Our target was a MoaF-like domain-containing protein from Actinomycetes.

Target sequence: MTGNGFAPPPQNDKIGGPSTTELAGTVIEYTYSTGNRYRMEFDPQTLTFHLLEGSAPPHTVTLPYRARLIRCELYLVTWIVKPGIHVTLLVDLAERLVHVSAMMPPNQWEFFDLGHISVVQLPEESHL

Starting minibinder sequence: SLSEALRRSGVFPPAALFAFLKKKGMSLEEYQELRASGSEEEKEKFYKELAKFKEETLEEFDQ

Co-folded model of the target and the binder:
């Protein structure tokens, strides 16, 4: 990226690598090593996560996300809450694992963990 | 604000717990035992202290 400021990349090709919405309709529940259990529901353009149990009050958030298919049943998922808070998950449906990497401003807190998926609901084919 | 964004991130609750355990010198295993076997009084005290830690931390982040 050159120039005097930030500009979004053009989307005329697969710049930045391929992306997917294949997770749409998928629901997973997973638990981090801390015992924090989340339910995550994917739509084509947004995901919704629910903190169900753990070290904070239950809550629900919906955010835009991007995903990349790495190989069968393995997805890289990212979302940004605001500049500086960028969360990356590696969602491994085959092994039922979630790997998370995040760094939170002011760069004092890293979160790097492995969660276990206890529930997978895949989208059903119910249309013509 | 930064604190509002962190609450919406999907990672702050577990991240804050890790930081709090480190501050207390408590292992994750000890925390899991507290959850499973601690008295209600012990758990209430722990979560009250954790909540205070999180609020103080978020206040510092918003400075």
């Amino acid at each position: 990226m050159t120039g005097n400021g930030f500009a979004p990349p053009p989307q005329n090709d697969k710049i930045g690598g391929p992306s997917t919405t294949e997770l749409a309709g998928t629901v997973i529940e997973y638990t981090y090593s801390t015992g924090n259990r989340y339910r995550m529901e994917f739509d084509p353009q947004t995901l919704t996560f629910h903190l169900l149990e753990g070290s904070a009050p239950p809550h629900t958030v919906t955010l835009p996300y991007r995903a990349r298919l790495i190989r069968c049943e393995l997805y890289l998922v990212t979302w940004i809450v605001k500049p500086g808070i960028h969360v990356t998950l590696l969602v491994d449906l085959a092994e039922r694992l979630v790997h998370v990497s995040a760094m939170m401003p002011p760069n004092q807190w890293e979160f790097f963990d492995l969660g276990h998926i206890s529930v997978v609901q895949l989208p059903e084919e119910s249309h013509l | 604000s930064l604190s509002e964004a962190l609450r919406r991130s999907g990672v702050f609750p577990p991240a804050a717990l890790f930081a709090f355990l480190k501050k207390k010198g408590m292992s994750l295993e000890e925390y899991q035992e507290l959850r499973a076997s601690g008295s209600e009084e012990e758990k209430e005290k722990f979560y009250k202290e954790l909540a205070k830690f999180k609020e103080e931390t978020l206040e510092e982040f918003d400075q």

Every structure and every effect on binding you will hear about came from computation, not experiment.

We began with R7H+R35Q+T57F. In the binder, Arg7 grazed the target's His59, Arg35 formed a salt bridge with its Glu53, and Thr57 rested on its Trp109. With these mutations in place, predicted binding was weaker than for the starting sequence, which remained the parent. His7 gained a backbone hydrogen bond to His59 and Phe57 stayed on Trp109, but Gln35 found no steady partner. Losing the salt bridge may have hurt, though the three effects could not be separated.

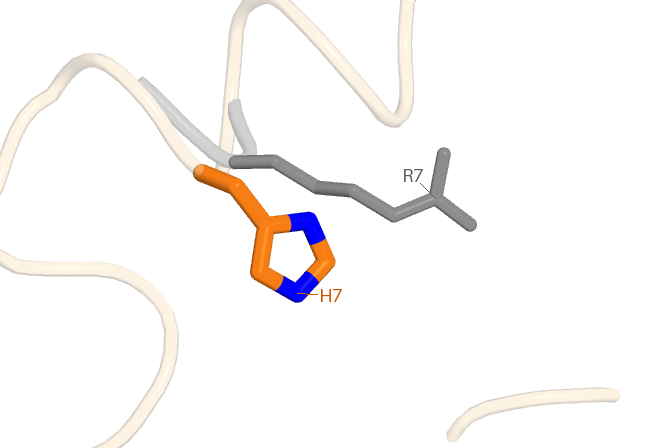
R7H, with no target residue near enough to draw; in the close-ups, old side chains are gray, new ones orange and target residues blue. These views use one predicted model apiece and draw its polar contacts as dashes; the text goes by what most predictions agree on, which may be fewer bonds.

Next came A16L, at a second-helix alanine that lay against the target's Trp109. Judged against the parent sequence, this variant's predicted hold was far looser. No reliable bound arrangement emerged, so we could only suspect that leucine's shape fitted poorly beside the tryptophan.

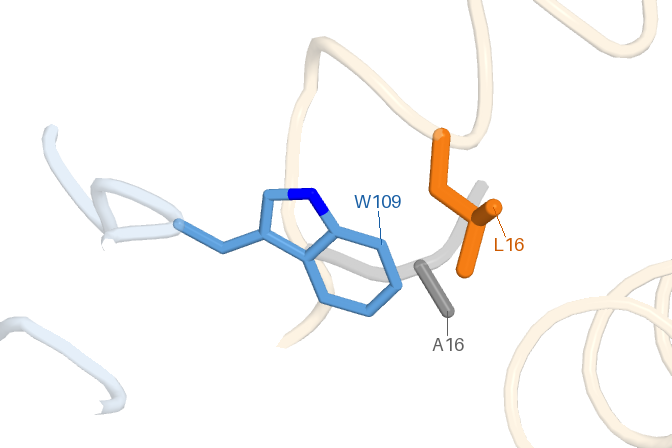
A16L beside the target's Trp109.

P14N replaced a proline that sat against the target's Thr34, Asn36 and Phe111. Per the model, it probably enhanced recognition of the target, and this design became the parent sequence. Asn14 kept those neighbors, reached the target's Tyr32, and hydrogen-bonded to its Thr34, Asn36 and Tyr38. An amide can both donate and accept hydrogen bonds, so it likely satisfied polar groups that proline's ring could only cover.

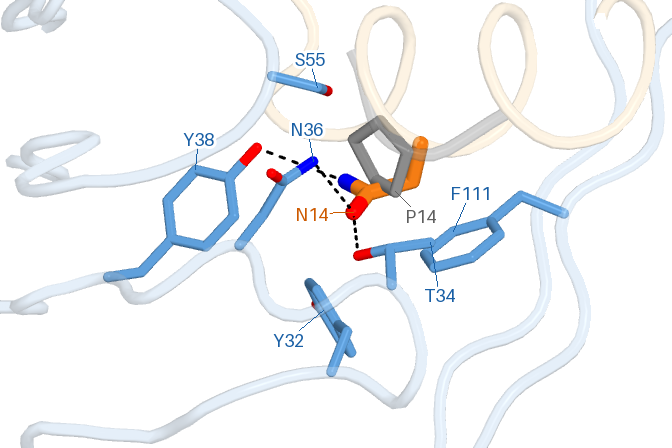
P14N among the target's Tyr32, Thr34, Asn36, Tyr38 and Phe111.

Then we had A15P+F18E+K54L. The binder's Ala15 touched the target's Met104, Phe18 lay on its Thr34 and Phe111, and Lys54 hydrogen-bonded to the backbone of its Ser55. Modelled binding afterward was far worse than that of the parent sequence, with no dependable docking. A proline within a helix and a charge replacing an aromatic contact were both plausible culprits.

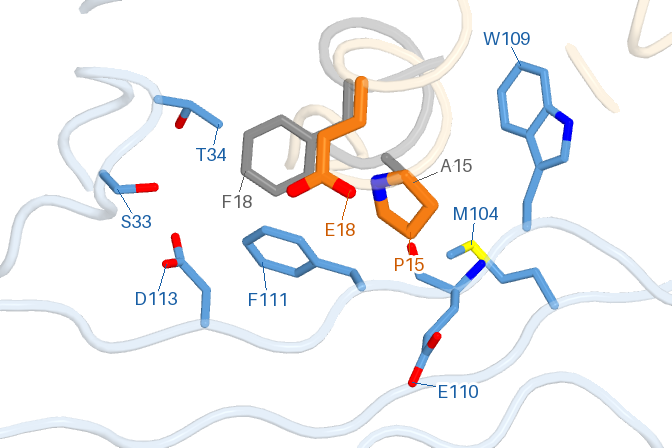
A15P and F18E, laid onto the parent's pose, near the target's Thr34, Met104, Trp109 and Phe111.

R8Q changed a first-helix arginine that leaned on the target's Val61. With it in place, predicted binding was weaker than for the parent sequence. Gln8 still leaned on Val61, so the contacts offered no explanation.

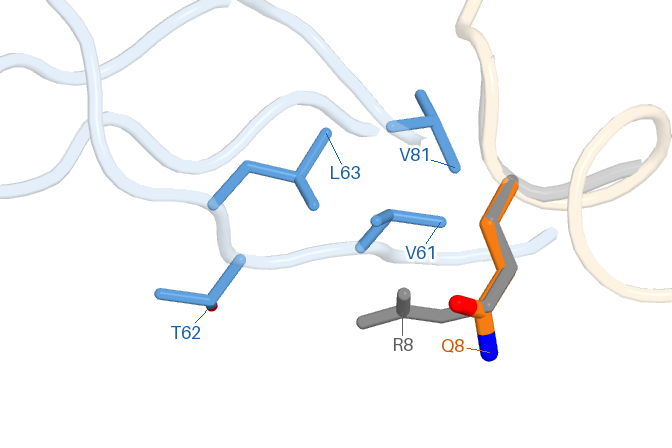
R8Q near the target's Val61, Thr62, Leu63 and Val81.

L50I altered a fourth-helix leucine that only brushed the target's Ser55. The variant's computed hold was looser than the parent's. Ile50 had no lasting target contact, and the binder's Phe61 came away from the target's Trp109. Branching closer to the backbone may have shifted how this helix sat.

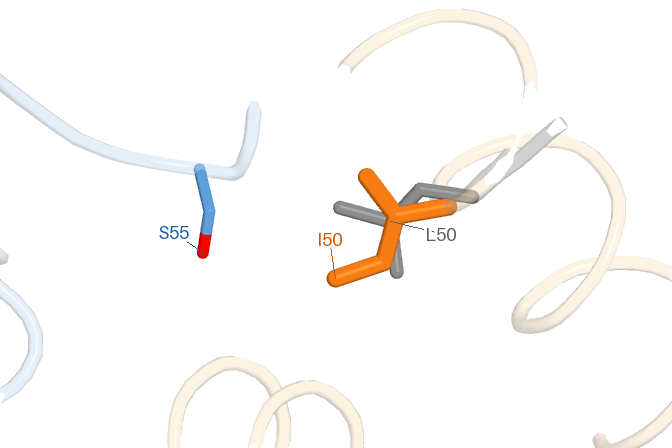
L50I beside the target's Ser55.

With N14Y we returned to the asparagine that hydrogen-bonded to the target's Thr34, Asn36 and Tyr38. Per the model, the mutation probably impaired recognition severely, and no convincing complex formed. Tyrosine has a hydroxyl, but on a long, rigid ring that presumably could not reproduce the compact amide's bonds.

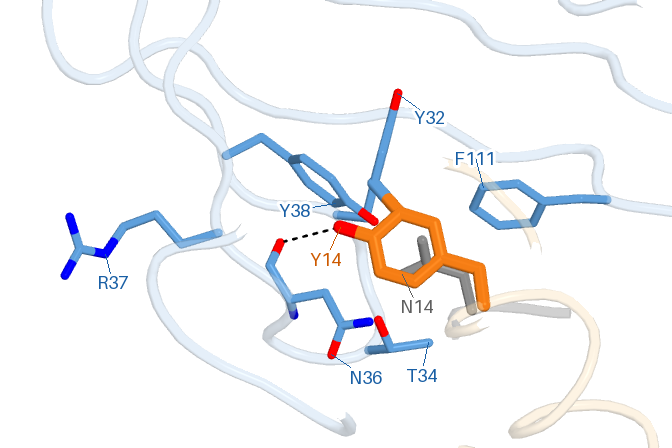
N14Y among the target's Tyr32, Thr34, Asn36, Tyr38 and Phe111.

One residue earlier, P13E replaced a proline touching the target's Ala56. Predicted binding was better than that of the parent sequence, so P13E was carried forward alongside P14N. Glu13 kept Ala56 and extended to the target's His59, although the binder's Lys54 lost its hydrogen bond to the target's Ser55. The longer reach may have helped, and glutamate also tends to suit the first turn of a helix.

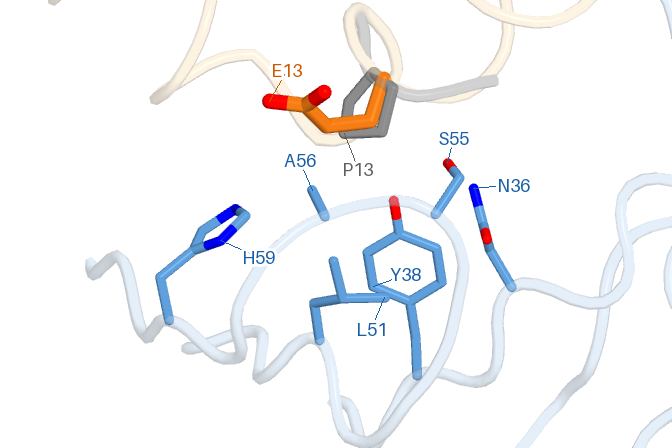
P13E near the target's Tyr38, Leu51, Ala56 and His59.

Now consider R8Q+N14F+A15L. The binder's Arg8 touched the target's Val61 and bonded to its Thr62 backbone, Asn14 held its polar network, and Ala15 met the target's Met104 and Trp109. With these mutations in place, predicted binding was far weaker than for the parent sequence, and the binder had no trustworthy placement. Another ring at position 14 echoed N14Y, but crowding by Leu15 or the loss of Arg8 could also have contributed.

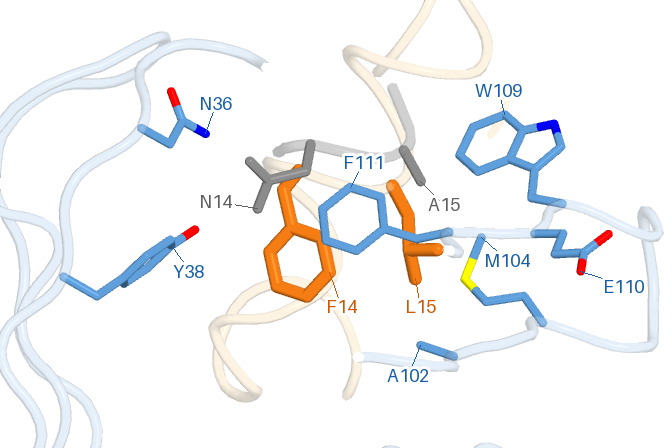
N14F and A15L near the target's Asn36, Tyr38, Met104, Trp109 and Phe111.

S9H took us to the loop after the first helix, where the serine's backbone hydrogen-bonded to the target's Trp79. This variant's modelled hold was far looser than the parent's. His9 did bond to Trp79, and it pressed against the target's Phe49 and Val81. But the binder's Arg8 left the target's Val61 and Thr62, and its Val11 left the target's Phe111. The bigger side chain apparently made its contacts by displacing its neighbors.

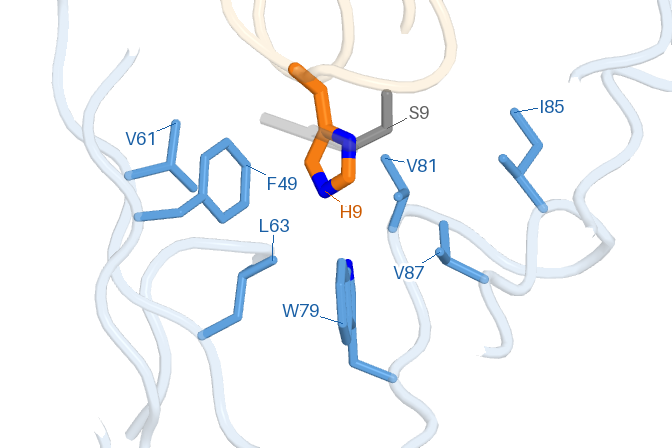
S9H among the target's Phe49, Leu63, Trp79 and Val81.

R7L replaced an arginine that skimmed the target's His59 and Val61. Per the model, it probably left recognition intact, and the parent sequence was kept. Leu7 likewise just skimmed His59, while the binder's Arg35 regained its salt bridge with the target's Glu53. The side chain at position 7 seemed to contribute little.

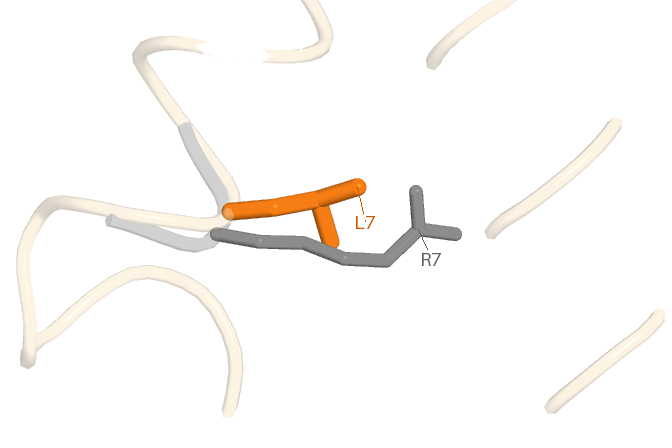
R7L, with no target residue near enough to draw.

In N14L+L50I+T57N, the binder's starting points were the hydrogen-bonding Asn14, Leu50 at the edge of the target's Ser55, and Thr57 on its Trp109. Computed binding was far worse than that of the parent sequence. Leu14 filled the same site without hydrogen bonds, Ile50 lost Ser55, and Asn57 added a bond to the target's Asn107. Since leucine is close to asparagine in size, this suggested that polarity mattered at position 14, though L50I had already fared worse alone.

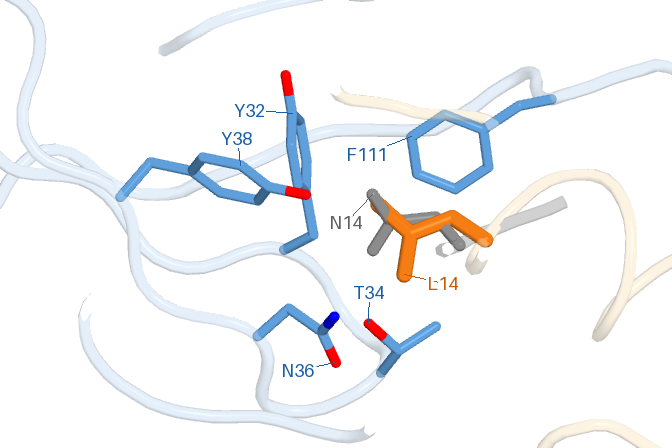
N14L among the target's Tyr32, Thr34, Asn36, Tyr38 and Phe111.

S9E revisited the loop serine whose backbone bonded to the target's Trp79. With glutamate in place, predicted binding was far weaker than for the parent sequence. Glu9 touched the target's Val81, the Trp79 bond disappeared, and the binder's Arg8 again lost the target's Val61 and Thr62. Both substitutions suggested little room here, and a charge in such greasy surroundings probably added to the cost.

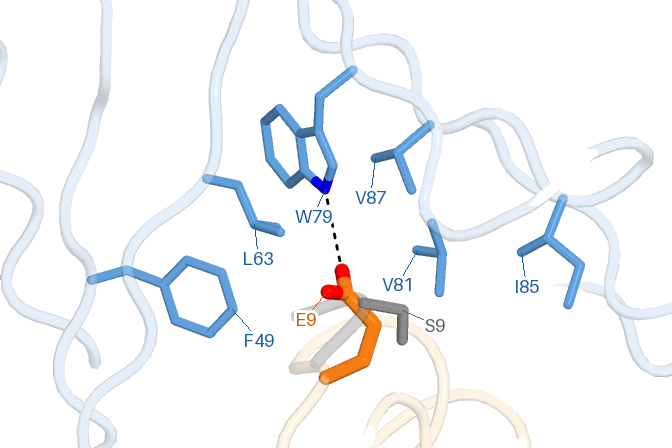
S9E among the target's Phe49, Leu63, Trp79, Val81 and Ile85.

L6M+R8H+F12L changed the binder's Leu6, on the target's Ile85 and Met104; Arg8, at its Val61 and Thr62; and Phe12, on its Trp109. Against the parent sequence, the predicted hold was far looser. Met6 added Trp109 to its contacts, His8 kept Val61 without the Thr62 bond, and Leu12 still met Trp109. Losing that bond or the aromatic ring might have mattered, but the largely preserved contacts did not explain so large a drop.

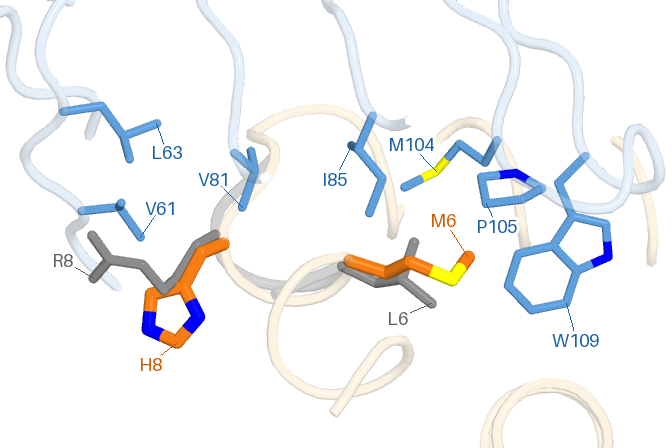
R8H and L6M near the target's Val61, Ile85, Met104 and Trp109.

Next was L2V+L6I+A15G. The binder's Leu2 lightly touched the target's Lys82 and Ile85, Leu6 lay on its Ile85 and Met104, and Ala15 on its Met104 and Trp109. Per the model, these mutations probably impaired recognition. Val2 settled against Lys82, but Ile6 and Gly15 both lost Met104. Thinner coverage of that methionine was a possible cause, as was the weaker helix-forming tendency of all three replacements.

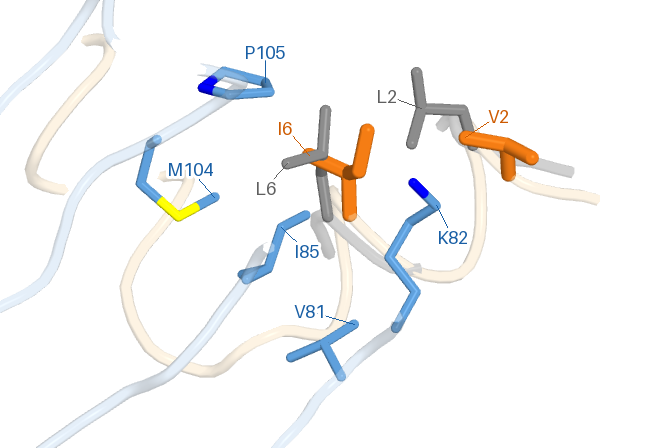
L6I and L2V near the target's Lys82, Ile85, Met104 and Pro105.

R8Q+A16I+K54M involved the binder's Arg8 at the target's Val61 and Thr62, Ala16 on its Trp109, and Lys54, now only grazing its Ser55 and Ala56. Predicted binding was better than that of the parent sequence, and all three mutations were carried forward. Gln8 kept Val61 but not Thr62, Ile16 lay on Trp109, and Met54 had no steady target contact. Elsewhere, the binder's Glu13 gained a hydrogen bond to the target's Tyr38, its Arg7 a backbone bond to His59, and its Leu2 a contact with Pro105.

No single mutation could take the credit. Remember that R8Q alone and A16L had both fared worse in earlier parents, so side-chain shape and the surrounding sequence probably mattered more than size alone.

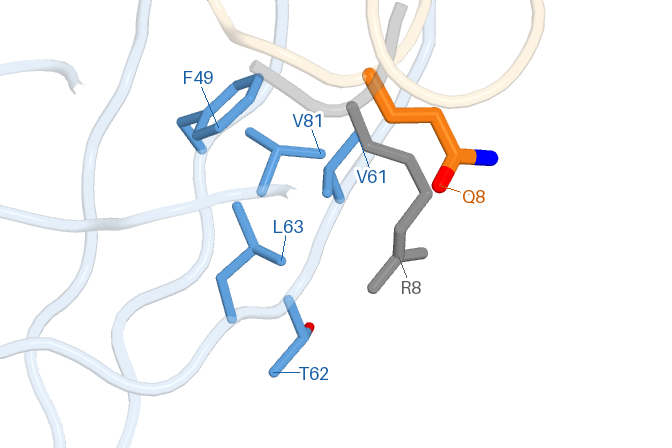
R8Q near the target's Phe49, Val61, Thr62, Leu63 and Val81.

A5K lengthened a first-helix alanine resting against the target's Lys82. With it in place, predicted binding was about the same as for the parent sequence, which was retained. Lys5 added the target's Val81, while the binder's Arg7 lost its bond to the target's His59, perhaps an even trade.

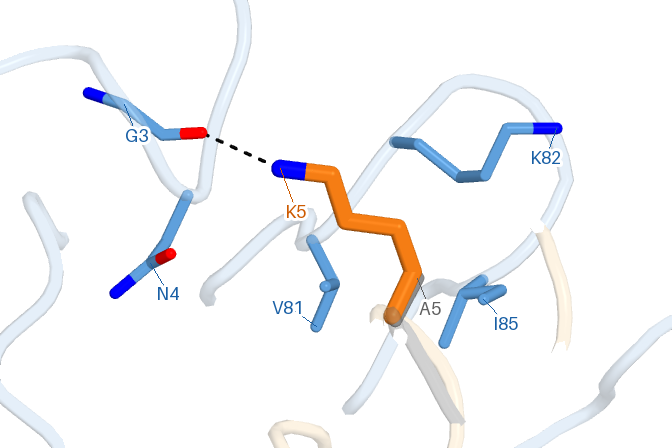
A5K near the target's Val81, Lys82 and Ile85.

The best design overall therefore carried R8Q+P13E+P14N+A16I+K54M. It was predicted to bind far better than the starting sequence, with a confidently modelled interface.

Its sequence was: SLSEALRQSGVFENAILFAFLKKKGMSLEEYQELRASGSEEEKEKFYKELAKFMEETLEEFDQ

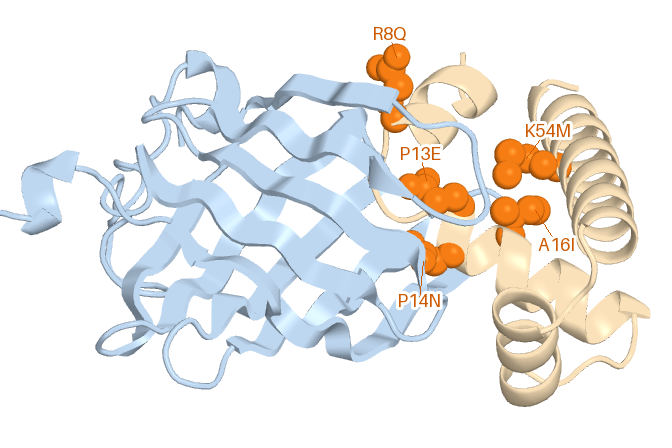
The final complex, with the target pale blue, the binder pale orange and side chains that differ from the start as orange spheres.

So what did this target want? The predictions favored a compact amide at binder position 14, hydrogen-bonding to the target's Thr34, Asn36 and Tyr38, with glutamate at 13 reaching toward Tyr38, Leu51 and Ala56. Just before those, they favored a small serine at 9. In the best design, the backbones of the binder's Ser9 and Gly10 bonded to the target's Trp79 and Tyr38, respectively.

Around that polar center, the favored design presented nonpolar surfaces. The binder's Leu6, Val11 and Phe12 covered the target's Met104, while Val11 and Phe18 met its Phe111. The binder's Phe12, Ile16, Ala19, Thr57 and Phe61 gathered around the target's Trp109. Several of these residues were never varied alone, so their roles rested mainly on the modelled structure.

Binder positions 5 and 7 tolerated the single substitutions tried, and position 8 appeared to depend on context. The predictions argued against aromatic or purely nonpolar residues at 14, larger residues at 9, leucine at 16 and isoleucine at 50, and every combination that replaced the binder's Ala15 fared worse. Extra contacts alone did not earn better predicted binding, especially when they came at the expense of their neighbors.